Engineer: The target is a DUF4431 domain-containing protein from Enterobacteriaceae: MKKIIYLLLLASFHTFAMGENIYDYKNLIGYTVIAVSKIDGNFDGCDYRKPIVLENDMVLRCSSLDFGYAYYPMVVVLSKDMGKGYSIKTIIDNKVYDMEPILKSNKRH

The starting antibody Fv is: VH: EVQLVESGGGLVQPGGSLRLSCAASGFTVSSYLIHWVRQAPGKGLEWVAYIFLKYGKTYYADSVKGRFTISADTSKNTAYLQMNSLRAEDTAVYYCARSSNNGTTSSNLYFAYWGQGTLVTVSS VL: DIQMTQSPSSLSASVGDRVTITCRASQSIYSGLAWYQQKPGKAPKLLIYSATSLQSGVPSRFSGSGSGTDFTLTISSLQPEDFATYYCQQYSPSPFIFGQGTKVEIK

Modelled complex:
Amino acid sequence: MKKIIYLLLLASFHTFAMGENIYDYKNLIGYTVIAVSKIDGNFDGCDYRKPIVLENDMVLRCSSLDFGYAYYPMVVVLSKDMGKGYSIKTIIDNKVYDMEPILKSNKRH
Amino acid sequence: EVQLVESGGGLVQPGGSLRLSCAASGFTVSSYLIHWVRQAPGKGLEWVAYIFLKYGKTYYADSVKGRFTISADTSKNTAYLQMNSLRAEDTAVYYCARSSNNGTTSSNLYFAYWGQGTLVTVSS
Amino acid sequence: DIQMTQSPSSLSASVGDRVTITCRASQSIYSGLAWYQQKPGKAPKLLIYSATSLQSGVPSRFSGSGSGTDFTLTISSLQPEDFATYYCQQYSPSPFIFGQGTKVEIK
């Protein structure tokens, strides 16, 4: 599992040409791949709260405006533990998209 | 050199229509996020609409939704704002603006280039 | 929609003063905030993008700080040409919302 995650990260760096998207991959530092799935249909980008329904029954929601298009794409889901919840990002067609965080269950207070 | 030049402003009666133009030079309008921003006399800036023709995307402020239509013509390298059912509160200087580059992520979407503005007056 | 609250609405200052203007978003916009300067009869001019990044050609006396919901524009030593109205603007989600503006006047 760790070897597959490292290979996916290395392949991502290898397949991306130099350009404006290099900033997006710096934002993945500290994230762990938690799922790889697909969208059954066209993906036409993100805006606030747009649902992203994956074939593995995950439902994510976009948290920012990002323009893009992909036809029946593979989706890599990444998370980073932020204490009170998880920061969620996805890679769709070689572009990083920001998702609404997932809050942890109520802790005893 | 990137330039944006607005035109088509003028005096119109309430309920009337007007089409504003934003003529672009130094870049292709279809490849960039283009905005309309307005400023009523003595008031602040109000974002109105955007178009990103490459992605077929438009978006409108609630205050103009259903009355205004943003579009672009690549053969003329020009964006348009069709304003219908005009009201007195639509009186403003209308600016067009462009993002800093043709990037597609939210971090690149700030308004680096602005036109000079065109005045629309809606009055009886 | 995200609400942007800018403070103060106006201020008076002298040349050489340190000026601070604040902007608050009703929810996190991360660093998706820009600052613009506008002089009467002119189009707005970009000063700061991504909350803290200085636009090319803007004097270093301008700086931006903050992330999330609370943001600050600072002019470290006010110059005569800095008397203007300043706007913050969020550009992270649609719709793009401006603060109401802060007019900086000569004392």

Where do they meet?

Analyst: Mainly at a target loop. Heavy L33, Y50, F52, Y55, K57 and T104 surround target F67, while heavy Y50, heavy L109 and light F96 touch target L65. Numbering is sequential along each chain. All structures and binding effects here are computed, and only experiments could confirm them.

Engineer: What do heavy K57L in CDR-H2 and heavy T105N in CDR-H3 do together?

Analyst: Predicted affinity is much lower. Heavy K57 lies against target F67, and heavy T105 grazes target D24 and D66. The mutant cannot be placed reliably, so its contacts are unknown, and either replacement could be responsible.

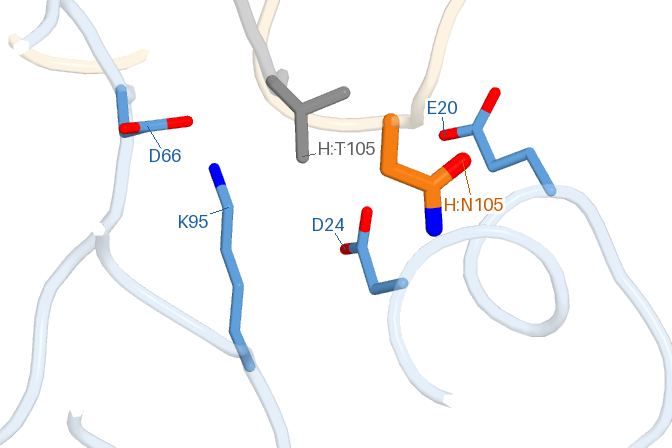
Heavy T105N is overlaid on the earlier pose near target E20, D24, D66 and K95, with the old side chain gray, the new orange and the target blue. Only one of the repeated predictions is pictured each time, with dashes for its possible hydrogen bonds; the text counts only contacts that most of the models share.

Engineer: And heavy K57L with Y59K, both in CDR-H2?

Analyst: Predicted binding is sharply reduced, with no dependable pose. Heavy Y59 has no steady contact to lose. Both mutants so far remove the lysine beside target F67, which casts suspicion on heavy K57L without isolating it.

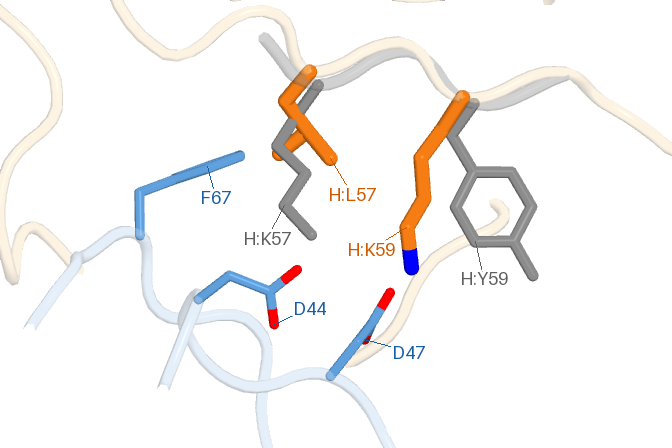
Heavy K57L and Y59K are overlaid on the earlier pose near target D44, D47 and F67.

Engineer: What about heavy K57Y with light S92T in CDR-L3?

Analyst: That pair is expected to reduce affinity greatly. Light S92 makes a backbone-to-backbone hydrogen bond with target L65. Threonine's branch might disturb it, or tyrosine might crowd target F67, but the mutant's placement is too uncertain to tell.

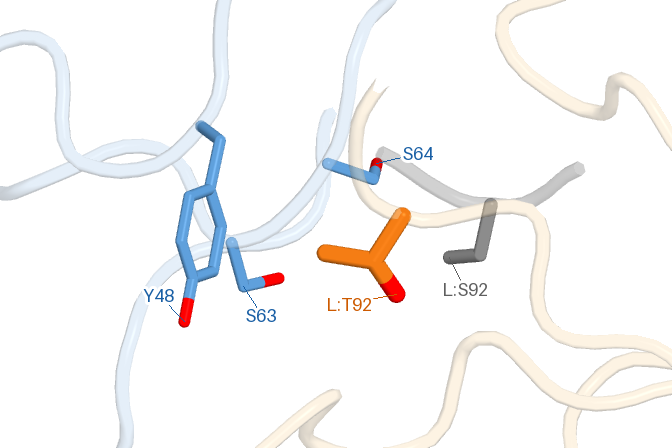
Light S92T is shown with target Y48, S63 and S64.

Engineer: How does heavy Y55K in CDR-H2 fare?

Analyst: Predicted affinity is far lower, and no clear binding arrangement emerges. The tyrosine covers target F67 and G68. Glycine leaves the backbone exposed, which probably suits a flat ring better than a flexible, charged chain.

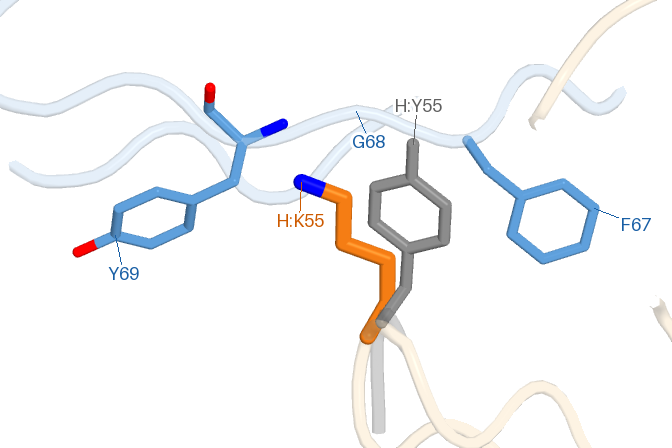
Heavy Y55K is overlaid on the earlier pose beside target F67, G68 and Y69.

Engineer: And light S92W?

Analyst: Predicted binding is greatly reduced, leaving the pose unresolved. Although the bond to target L65 uses the backbone, the side chain must still fit, and tryptophan may be too bulky to allow that close approach.

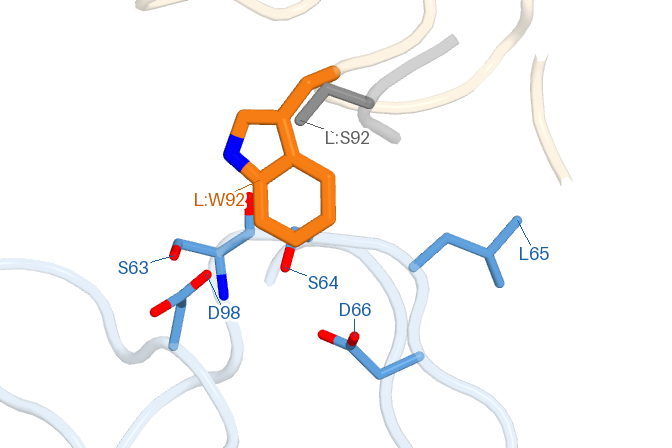
Light S92W is overlaid on the earlier pose near target S63, S64, L65, D66 and D98.

Engineer: Suppose heavy Y50K in CDR-H2 accompanies light P93R in CDR-L3.

Analyst: The mutant has much lower predicted affinity and no trustworthy pose. Heavy Y50 touches target L65 and F67, while light P93 rests on target Y48. Charges may sit poorly against these largely nonpolar groups, though the two effects cannot be separated.

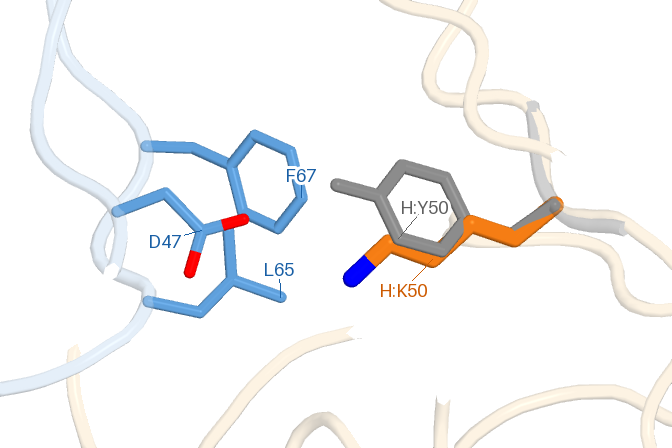
Heavy Y50K is overlaid on the earlier pose near target D47, L65 and F67.

Engineer: What happens with heavy Y55L?

Analyst: It is expected to reduce affinity substantially, and its contacts are unresolved. Leucine, like lysine, is a poor stand-in, suggesting that target F67 and G68 favor tyrosine's broad ring over hydrophobicity alone.

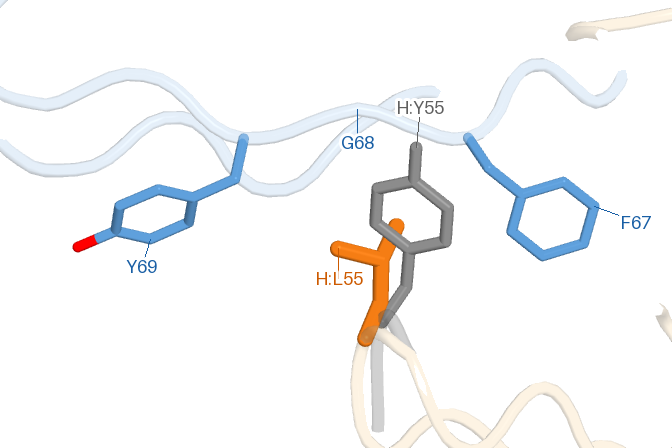
Heavy Y55L is overlaid on the earlier pose beside target F67, G68 and Y69.

Engineer: And heavy F52H in CDR-H2 with heavy T104R in CDR-H3?

Analyst: Predicted binding is essentially unchanged. Histidine still meets target F67, while heavy 104 leaves target F67 and K95 for E20, whose charge complements arginine. The pose shifts: heavy S106 gains a backbone hydrogen bond with target V96 and contact with target Y97, and the heavy S107 backbone bonds to target D66. Gains and losses may cancel. The starting Fv remains the working design.

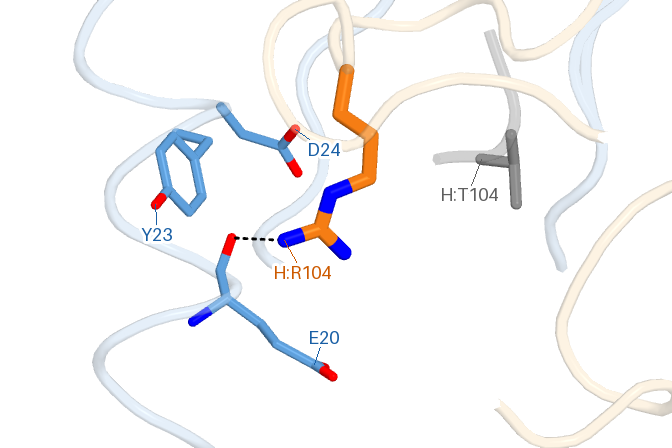
Heavy T104R is shown near target E20, Y23 and D24, with the old binder overlaid on the new pose.

Engineer: What about heavy F52Q with heavy Y59R?

Analyst: Predicted affinity is far lower, without a reliable pose. Glutamine removes a ring that meets target F67, a plausible cost, although the arginine could also contribute.

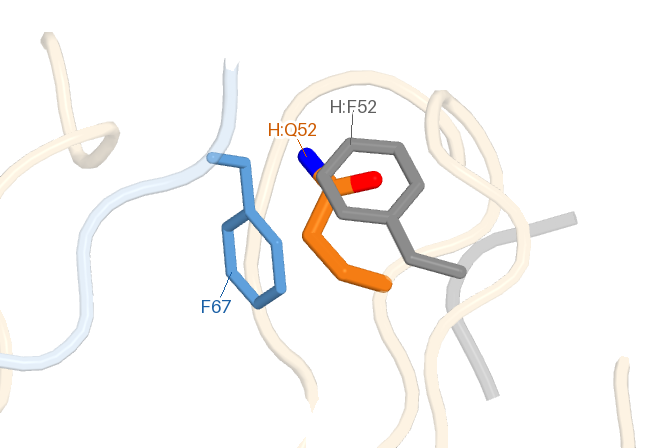
Heavy F52Q is shown with target F67.

Engineer: And heavy F52V alone?

Analyst: Predicted binding is strongly reduced, and the placement is again uncertain. Valine is hydrophobic but short and branched, so it probably cannot cover target F67 as phenylalanine does.

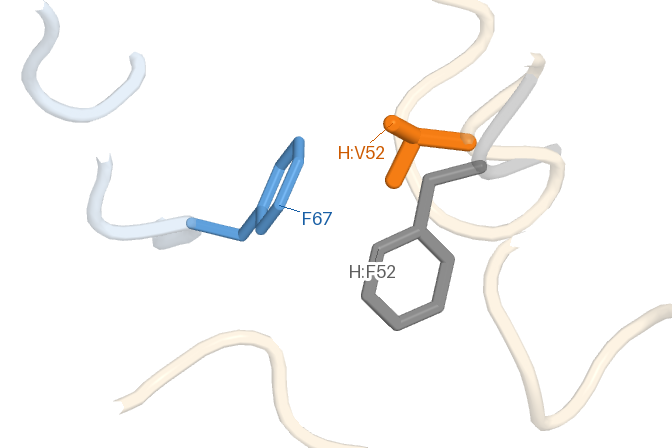
Heavy F52V is overlaid on the earlier pose beside target F67.

Engineer: How about heavy N102S in CDR-H3 with light S94T in CDR-L3?

Analyst: This pair is expected to enhance affinity greatly, and both replacements enter the working design. Heavy 102 only brushes target E20 before and after, while light 94 keeps a faint contact with target L65 and loses one with D47. The gains lie elsewhere: heavy N101 meets target Y23, heavy T105 meets target D24, and light Y30 meets target R49. The loops may settle differently, but neither replacement can take sole credit.

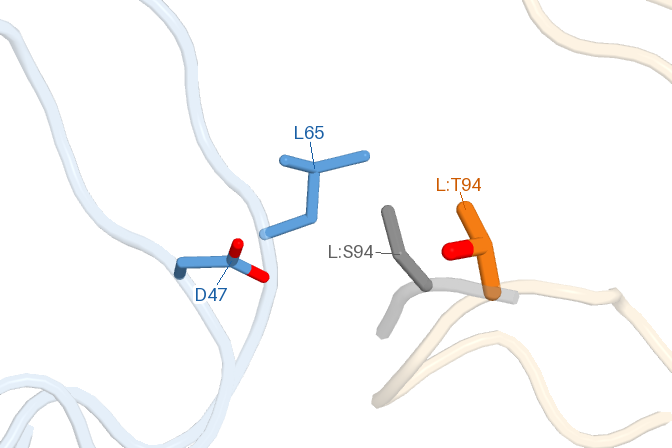
Light S94T is shown with target D47 and L65.

Engineer: From there, what does heavy L109P in CDR-H3 do?

Analyst: Predicted affinity is much lower. Leucine sits against target L65, which proline hardly reaches, and the heavy N101 and T105 contacts with target Y23 and D24 disappear. Proline's constrained backbone may reshape the loop.

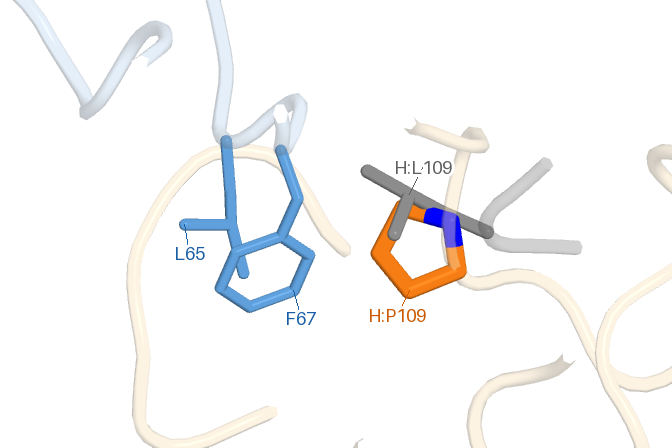
Heavy L109P is shown with target L65 and F67.

Engineer: And heavy F52H by itself?

Analyst: Predicted binding is greatly reduced. Histidine keeps contact with target F67 and heavy S102 gains target E20, but light Y30 loses target R49. Those changes hardly explain so large a drop. A smaller, more polar ring may suit target F67 less well, a cost that heavy T104R or the different background could mask in the earlier pair.

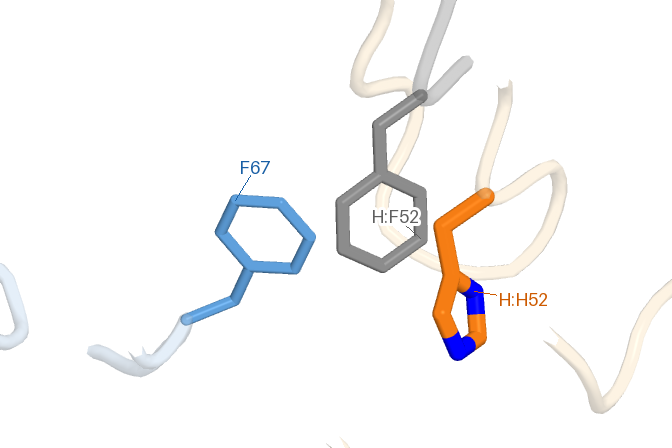
Heavy F52H is shown with target F67.

Engineer: What about light P93N?

Analyst: Predicted affinity is higher, so this becomes the working design. Asparagine retains proline's contact with target Y48, and framework residue light I2 joins it there. Light S92 gains contact with target S64 but loses a hydrogen bond to the target S63 backbone. Releasing proline's constraint may let the loop fit more closely.

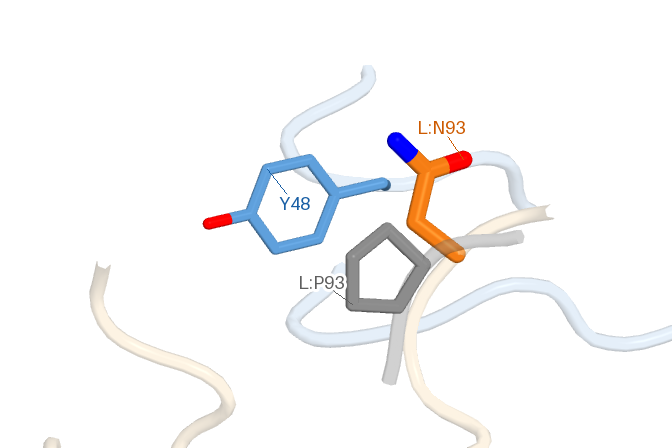
Light P93N is shown with target Y48.

Engineer: And heavy Y55P?

Analyst: It is expected to reduce affinity severely. Tyrosine's contacts with target F67 and G68 vanish, and proline makes no lasting ones. Along with lysine and leucine, this points to a need for the aromatic ring.

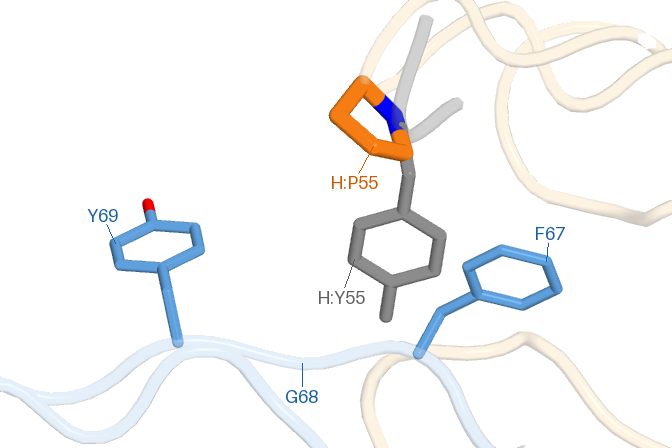
Heavy Y55P is shown with target F67, G68 and Y69.

Engineer: Which design ranks best overall?

Analyst: The one carrying heavy N102S, light S94T and light P93N. Its predicted affinity is far higher than the starting Fv's, with moderate confidence in the modelled interface. Its sequence is: VH: EVQLVESGGGLVQPGGSLRLSCAASGFTVSSYLIHWVRQAPGKGLEWVAYIFLKYGKTYYADSVKGRFTISADTSKNTAYLQMNSLRAEDTAVYYCARSSNSGTTSSNLYFAYWGQGTLVTVSS VL: DIQMTQSPSSLSASVGDRVTITCRASQSIYSGLAWYQQKPGKAPKLLIYSATSLQSGVPSRFSGSGSGTDFTLTISSLQPEDFATYYCQQYSNTPFIFGQGTKVEIK

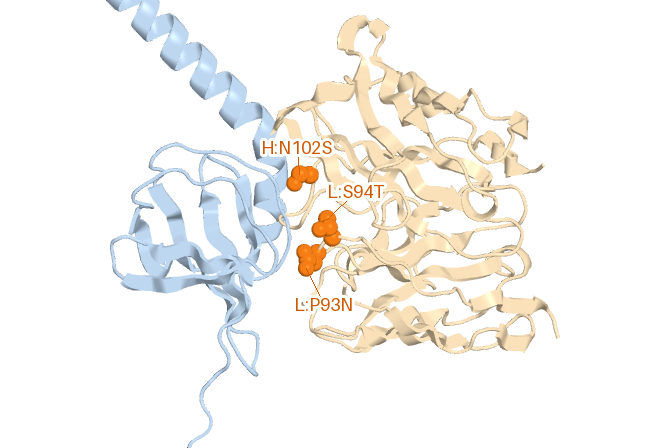
The final complex shows the target in pale blue and the binder in pale orange, with side chains that differ from the start as orange spheres.

Engineer: What does this target want from a binder?

Analyst: The predictions favor enclosing target F67 with aromatic heavy Y50, F52 and Y55, supported by heavy L33 and the long chain of heavy K57. Hydrophobic heavy L109 and light F96 cover target L65, while a small serine at light 92 pairs with its backbone.

Around that core, heavy T105 meets target D24 and V96. Light I2, Q27, S28 and N93 engage target Y48, and light Y30 hydrogen-bonds to target R49 and E100. Modest polar side chains are favored at the edges: asparagine at light 93, and serine at heavy 102 together with threonine at light 94. The predictions argue against smaller or charged substitutes for the rings at heavy 52 and 55, bulk at light 92, and proline at heavy 55 or 109.